# Editing an antibody against a tail tube protein

The target was the tail tube GTA-gp10-like protein, or possibly one domain of it: MAIEEKPFPLDVNEARGEVALWVDDVPLVLAAEMGRLSAVSTRLQCKSLNDLFLRLSDVEAAATVAGIELLTVKGKPLEAITKLKLKHFGDCRVAFLAVLAHHFDGEDPGNVEAADKAA

The starting antibody Fv, numbered sequentially along its heavy (H:) and light (L:) chains: VH: QVQLQESGPGLVKPSETLSLTCTVSGGKFRYRVWSWIRQPPGKGLEWIGYIMGDIVSYYNPSLKSRVTISVDTAKNQFSLNLNSVTAADTAVYYCARIQLINSPSIGTFEVLDVWGQGTPVTVSS VL: DIVMTQSPLSLPVTPGEPASMSCRSSQSLEASFGINKLDWYLQKPGQSPQLLIYLASNRASGVSDRFSGSGSGTNFTLKISRVEAEDVGVYYCMQTLQVPTTFGPGTKVDIK

The predicted pose of the binder on its target:
Amino acid sequence: MAIEEKPFPLDVNEARGEVALWVDDVPLVLAAEMGRLSAVSTRLQCKSLNDLFLRLSDVEAAATVAGIELLTVKGKPLEAITKLKLKHFGDCRVAFLAVLAHHFDGEDPGNVEAADKAA
Amino acid sequence: QVQLQESGPGLVKPSETLSLTCTVSGGKFRYRVWSWIRQPPGKGLEWIGYIMGDIVSYYNPSLKSRVTISVDTAKNQFSLNLNSVTAADTAVYYCARIQLINSPSIGTFEVLDVWGQGTPVTVSS
Amino acid sequence: DIVMTQSPLSLPVTPGEPASMSCRSSQSLEASFGINKLDWYLQKPGQSPQLLIYLASNRASGVSDRFSGSGSGTNFTLKISRVEAEDVGVYYCMQTLQVPTTFGPGTKVDIK
């Protein structure tokens, strides 16, 4: 049986490095330009850029909440946080990695192959 | 097209360090997510960990105290070091790339899209 | 850890006929929005594993529509509508809901 697909209801600009994320039933669009990364670093009191990246890539509650709140460019991040459970942390981690990959590479998020192309 | 090739010794003595290298060719190396997976004889595959760039690494908690994954960007290589090996570490070891996919209909997820052919390692006196 | 099991472990097939195999998880793989974090990989003899199905039912690029995945929660099925000789190999399911990511033991598909 094919997955009953519900299209992602927010516009995702992959050329700008935007990344789609579901937390429970809450859709979010994340992006990591330097200002947003700086805000997360300040919130978490990170000692370095490396420390920030490790915190976002780990399964950690404080960093995950900060990432959702401060990296969201579209959607309702506070609603997502109220629904956040341990089973959602994996998706958050992958989304944070994808956003960071775009920031490092300077290329389209297409270094991350789109699922439509995989279909 | 990206190709991965494992290399290293096939026999390691107990208590020593297992060191394997994966050489990446035919594609971009920097700022990709690289992983190691192993399969003991007659058992399922076990994920060991990954590294992105030379900074972000994450390890299977069952191995975290003994494992290090590192990169050598000059050689397009990433490596596995597993300390204090025992017979339980006998396995075929694979390197693989984690591809991050940002789907506008599904969200963002990960898959293991390119694998090496695997290298057998035996831990024996 | 989430334990993955597969059945059968060995699946002899006849070309032209359908084939089916199962994957079970020790806990639900359902994440946000009903999406199940289960992937299928095929390792053909002498080759590296290749992605076949992602997120339970989505075919990877270049994968024949003879392959279909289904299931949810703890029970998942991979079906081949008409087996071809090139389909021989070991089929693994893998969960990505929780770290550590874990695999099933594989179903070995061989021609009778």

All structures and binding outcomes here came from computation, and none was measured.

1. H:Tyr31Asn, checked in silico, looked like a binding upgrade. In CDR-H1, the tyrosine had rested against the target's Phe104. Asparagine kept that contact, reached Ala101 and hydrogen-bonded to Asp105, whose salt bridge moved from H:Arg32 to H:Lys28. A small amide may have suited this partly charged patch of helix better than a bulky ring. The mutant became the parent sequence, the base for further edits.

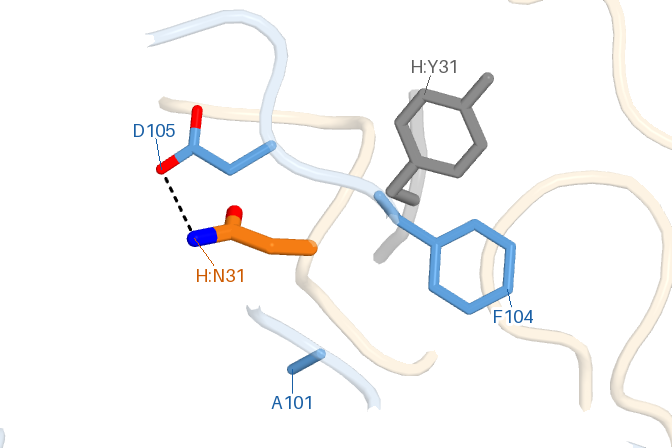
H:Tyr31Asn beside the target's Ala101, Phe104 and Asp105, with the old side chain gray, the new one orange and target residues blue. Here and below, any dashes link polar atoms that lie close in one sampled model; some don't hold up in repeat predictions, and the text doesn't count them.

2. H:Val56Trp with L:Ser61Thr was flagged for lower predicted affinity. In CDR-H2, tryptophan kept valine's contact with the target's Phe53 and added Leu100 and Phe104. In CDR-L2, threonine lost serine's backbone hydrogen bond to the target's Ala119. Among other shifts, H:Tyr58 gained a hydrogen bond to the target's Asp58, while H:Tyr50 lost its own to Arg93. The large ring may have unsettled its neighbors, though either edit could have been responsible. Neither was kept.

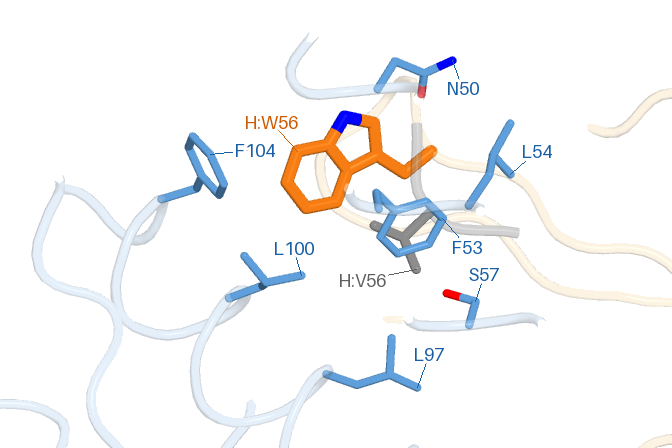
H:Val56Trp among target residues including Phe53, Leu100 and Phe104.

3. Once H:Asn102Ser and L:Phe33Arg were made, the binder was predicted to grip far more loosely than the parent sequence. The CDR-H3 asparagine had hydrogen-bonded to the target's backbone at Glu18 and Ala20, and the CDR-L1 phenylalanine had leaned on the target's Lys6 and Trp22. No reliable binding arrangement emerged, so the new contacts were unknown. Serine may have been too short, or arginine unwelcome beside a lysine. Both were dropped.

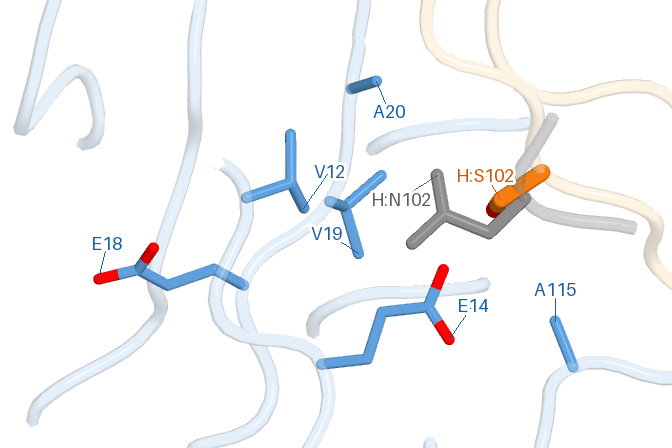
H:Asn102Ser laid onto the parent's pose, near the target's Glu18, Val19 and Ala20.

4. The mutant carrying H:Ser105Phe and L:Ser32Tyr, assessed against the target, showed a large loss in computed affinity. H:Ser105 had hydrogen-bonded to the target's Glu5, and L:Ser32 to the backbone of its Trp22 and Asp24. With two aromatic rings replacing these small polar groups, the antibody could not be placed with confidence. Crowding at either site was a plausible cause, and the parent sequence stayed.

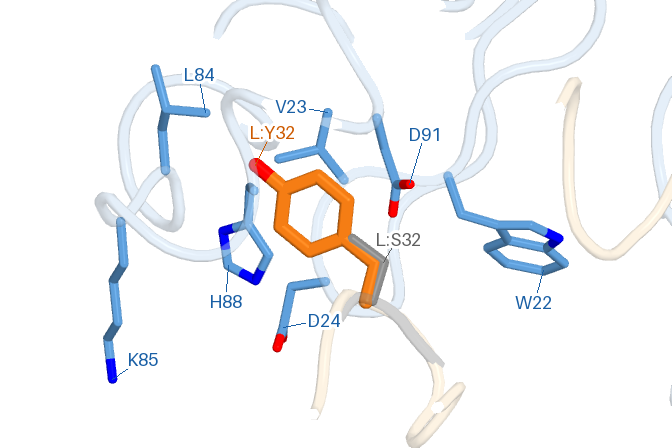
L:Ser32Tyr overlaid on the parent's pose, with target residues including Trp22, Val23 and Asp24.

5. Checked computationally, H:Val111Pro with L:Lys37Asn looked like a major downgrade. H:Val111 had made no lasting target contact, whereas L:Lys37 had formed a salt bridge with the target's Asp91. The mutant's position on the target was uncertain. Asparagine removed the charge that bridge needed, but proline might also have distorted CDR-H3. The pair was set aside.

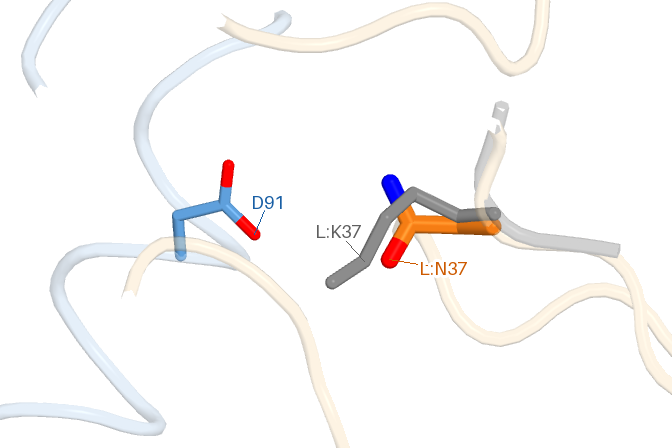
L:Lys37Asn placed on the parent's pose, next to the target's Asp91.

6. For H:Asn102Gln with H:Ile106Leu, the affinity prediction pointed up. Glutamine preserved the hydrogen bonds to the target's backbone at Glu18 and Ala20, still touched Val19, and now reached Glu14. Leucine only grazed the target's Trp22, as isoleucine had. The longer amide seemed the likelier contributor, but neither edit was tested alone. Both entered the parent sequence.

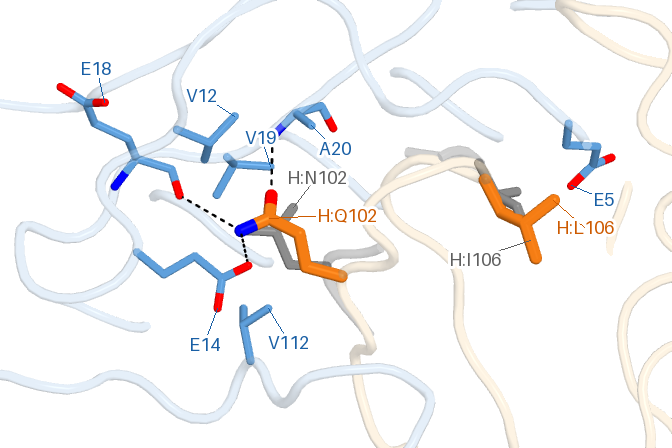
H:Asn102Gln and H:Ile106Leu with target residues including Glu14, Glu18, Val19 and Ala20.

7. With L:Ser32Ala in place, the binder was expected to hold the target much more loosely than the parent sequence did. Serine had nestled against the target's Trp22, Val23 and Asp24, hydrogen-bonding to the backbone there. The alanine mutant yielded no dependable complex. Because alanine is serine without its hydroxyl, crowding was an unlikely explanation, which suggested that the hydroxyl itself mattered. Serine stayed.

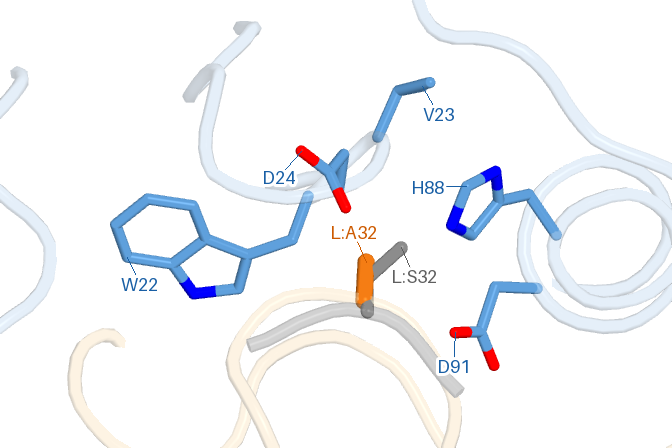
L:Ser32Ala superimposed on the parent's pose, beside the target's Trp22, Val23 and Asp24.

8. Mutant L:Val99Glu, evaluated against the target, gave a large drop in predicted affinity. The CDR-L3 valine had packed against the target's Arg93, so glutamate might have offered a salt bridge, yet no trustworthy binding mode appeared. Arg93 already had an acidic partner in H:Glu110, and a second negative charge may have been a poor trade for nonpolar packing. The edit was discarded.

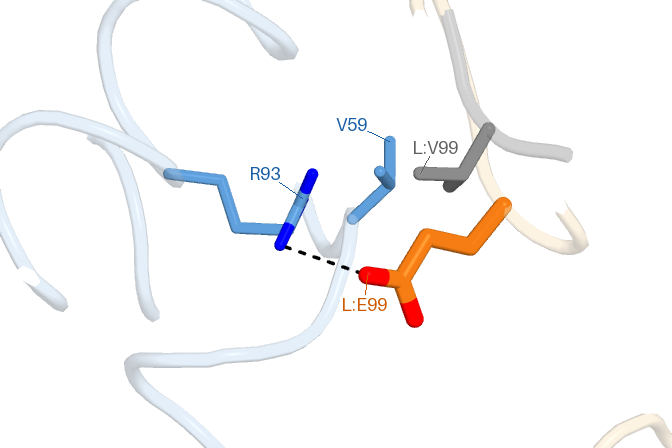
L:Val99Glu with the target's Val59 and Arg93.

9. In silico, H:Tyr50His looked like a step down in binding. The CDR-H2 tyrosine had hydrogen-bonded to the target's Arg93 and lain against Leu97. Histidine merely brushed Arg93, probably because it was too short to do either job. New contacts arose elsewhere, but H:Ile55 also lost touch with the target's Phe104. The parent sequence kept its tyrosine.

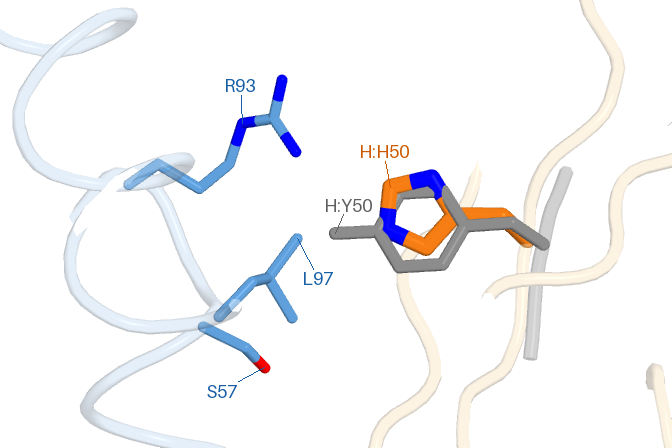
H:Tyr50His near the target's Ser57, Arg93 and Leu97.

10. H:Arg30Gly with L:Ser32Asp was flagged as sharply down in modelled affinity. The CDR-H1 arginine had touched the target's Phe104 and hydrogen-bonded to its backbone, while the serine had held the backbone at Trp22 and Asp24. The new complex was too uncertain to read. Glycine may have loosened its loop, or aspartate may have been repelled by the target's Asp24 and Asp91. Neither edit was carried forward.

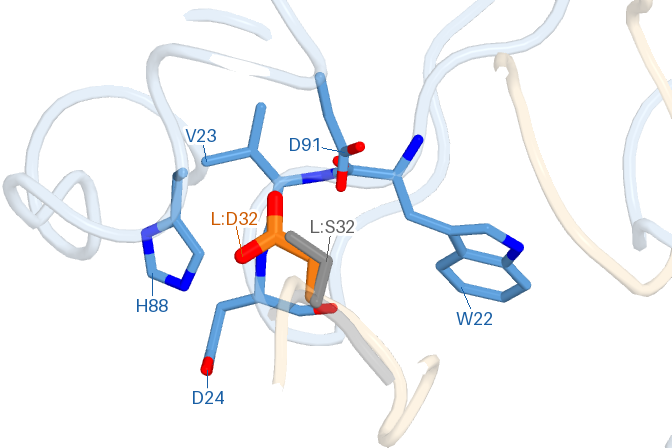
L:Ser32Asp laid onto the parent's pose, among target residues including Trp22, Asp24 and Asp91.

11. Once L:Phe33Met and L:Val99Leu were made, the binder was predicted to grip more tightly than the parent sequence. Like phenylalanine, methionine sat against the target's Trp22 and Asp25 and made a backbone-to-backbone hydrogen bond with Asp24. Like valine, leucine lay against the target's Arg93. These unchanged contacts explained neither the gain nor which edit supplied it. Both joined the parent sequence.

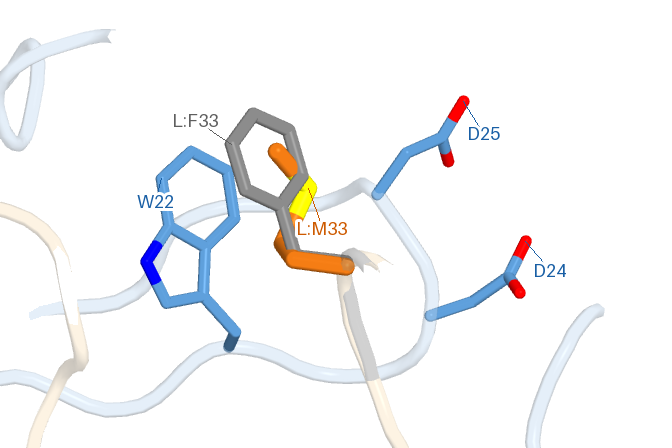
L:Phe33Met beside the target's Trp22, Asp24 and Asp25.

12. Mutant L:Ser32Lys, modelled against the target, showed a steep loss in predicted affinity. Although the target's Asp24 and Asp91 offered negative charges nearby, no convincing placement was found. Lysine was probably too long to reproduce serine's close hydrogen bonds to the target's backbone. The parent sequence was unchanged.

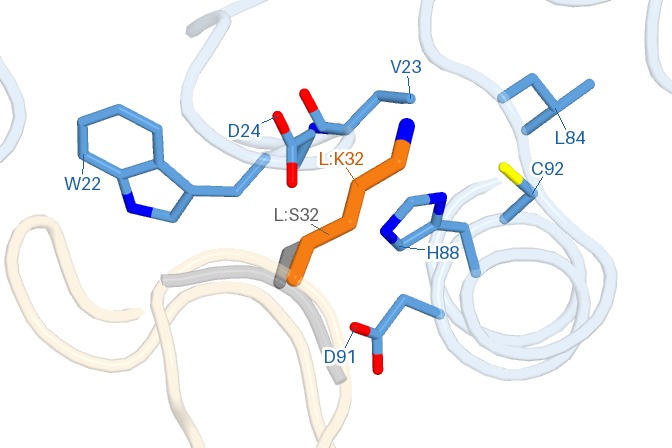
L:Ser32Lys overlaid on the parent's pose, near the target's Trp22, Asp24, His88 and Asp91.

13. A computational check of H:Arg30Val with L:Ser32Asn suggested a downgrade. Valine settled against the target's Phe104, which arginine had by then only skimmed. Asparagine retained serine's contacts, touched the target's His88 and hydrogen-bonded to Asp91. A compact, neutral hydrogen bonder could apparently preserve the binding arrangement, but the richer contacts did not account for the decline. Both edits were left out.

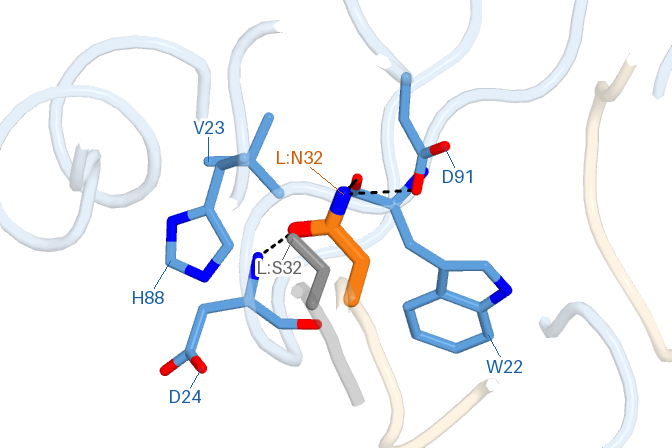
L:Ser32Asn with the target's Trp22, Val23, Asp24, His88 and Asp91.

14. For H:Ser57Thr, predicted affinity came back about flat. Serine and threonine alike made only glancing contact from CDR-H2 with the target's Leu54, so the added methyl group presumably had little to do. H:Arg30 regained its hydrogen bond to the target's backbone at Phe104, without evident benefit. The edit was not adopted.

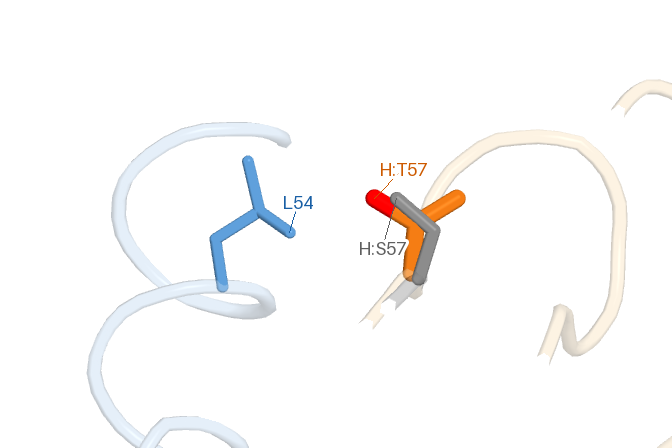
H:Ser57Thr next to the target's Leu54.

The best design was mutant 11, which carried H:Tyr31Asn, H:Asn102Gln, H:Ile106Leu, L:Phe33Met and L:Val99Leu. It was predicted to bind far better than the starting antibody, with a confidently modelled interface.

Its sequence: VH: QVQLQESGPGLVKPSETLSLTCTVSGGKFRNRVWSWIRQPPGKGLEWIGYIMGDIVSYYNPSLKSRVTISVDTAKNQFSLNLNSVTAADTAVYYCARIQLIQSPSLGTFEVLDVWGQGTPVTVSS VL: DIVMTQSPLSLPVTPGEPASMSCRSSQSLEASMGINKLDWYLQKPGQSPQLLIYLASNRASGVSDRFSGSGSGTNFTLKISRVEAEDVGVYYCMQTLQLPTTFGPGTKVDIK

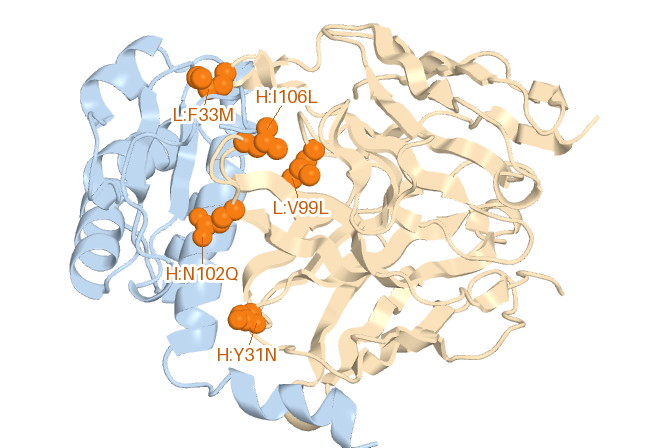
The whole final complex, with the target pale blue, the binder pale orange and side chains that differ from the start as orange spheres.

The predictions favored a binder that met the target's backbone from Glu18 to Asp24 with neutral hydrogen-bonding side chains: H:Gln102, H:Thr108 and L:Ser32. Serine had the strongest support, since every mutant that replaced it fared worse, including those with alanine or lysine as the only edit. At the target's charged residues, the favored design paired L:Lys37 with Asp91, H:Ser105 with Glu5, and both H:Glu110 and H:Tyr50 with Arg93, and it placed the small, polar H:Asn31 beside Asp105. Of these pairings, only those at H:31 and H:50 were tested by single edits.

Nonpolar side chains supplied much of the rest. H:Met52, H:Ile55 and H:Leu100, never edited, covered the target's helical surface around Phe53, Leu97 and Phe104, while L:Met33 lay against its Trp22 and L:Leu99 against its Arg93. The predictions argued against losing the hydroxyl or adding charge at L:32, putting an acid at L:99, and shortening H:Tyr50 to histidine. Mutants that introduced large aromatic rings also fared poorly, though always alongside another edit. Overall, the predictions favored keeping the polar anchors and adjusting the size and shape of side chains around them.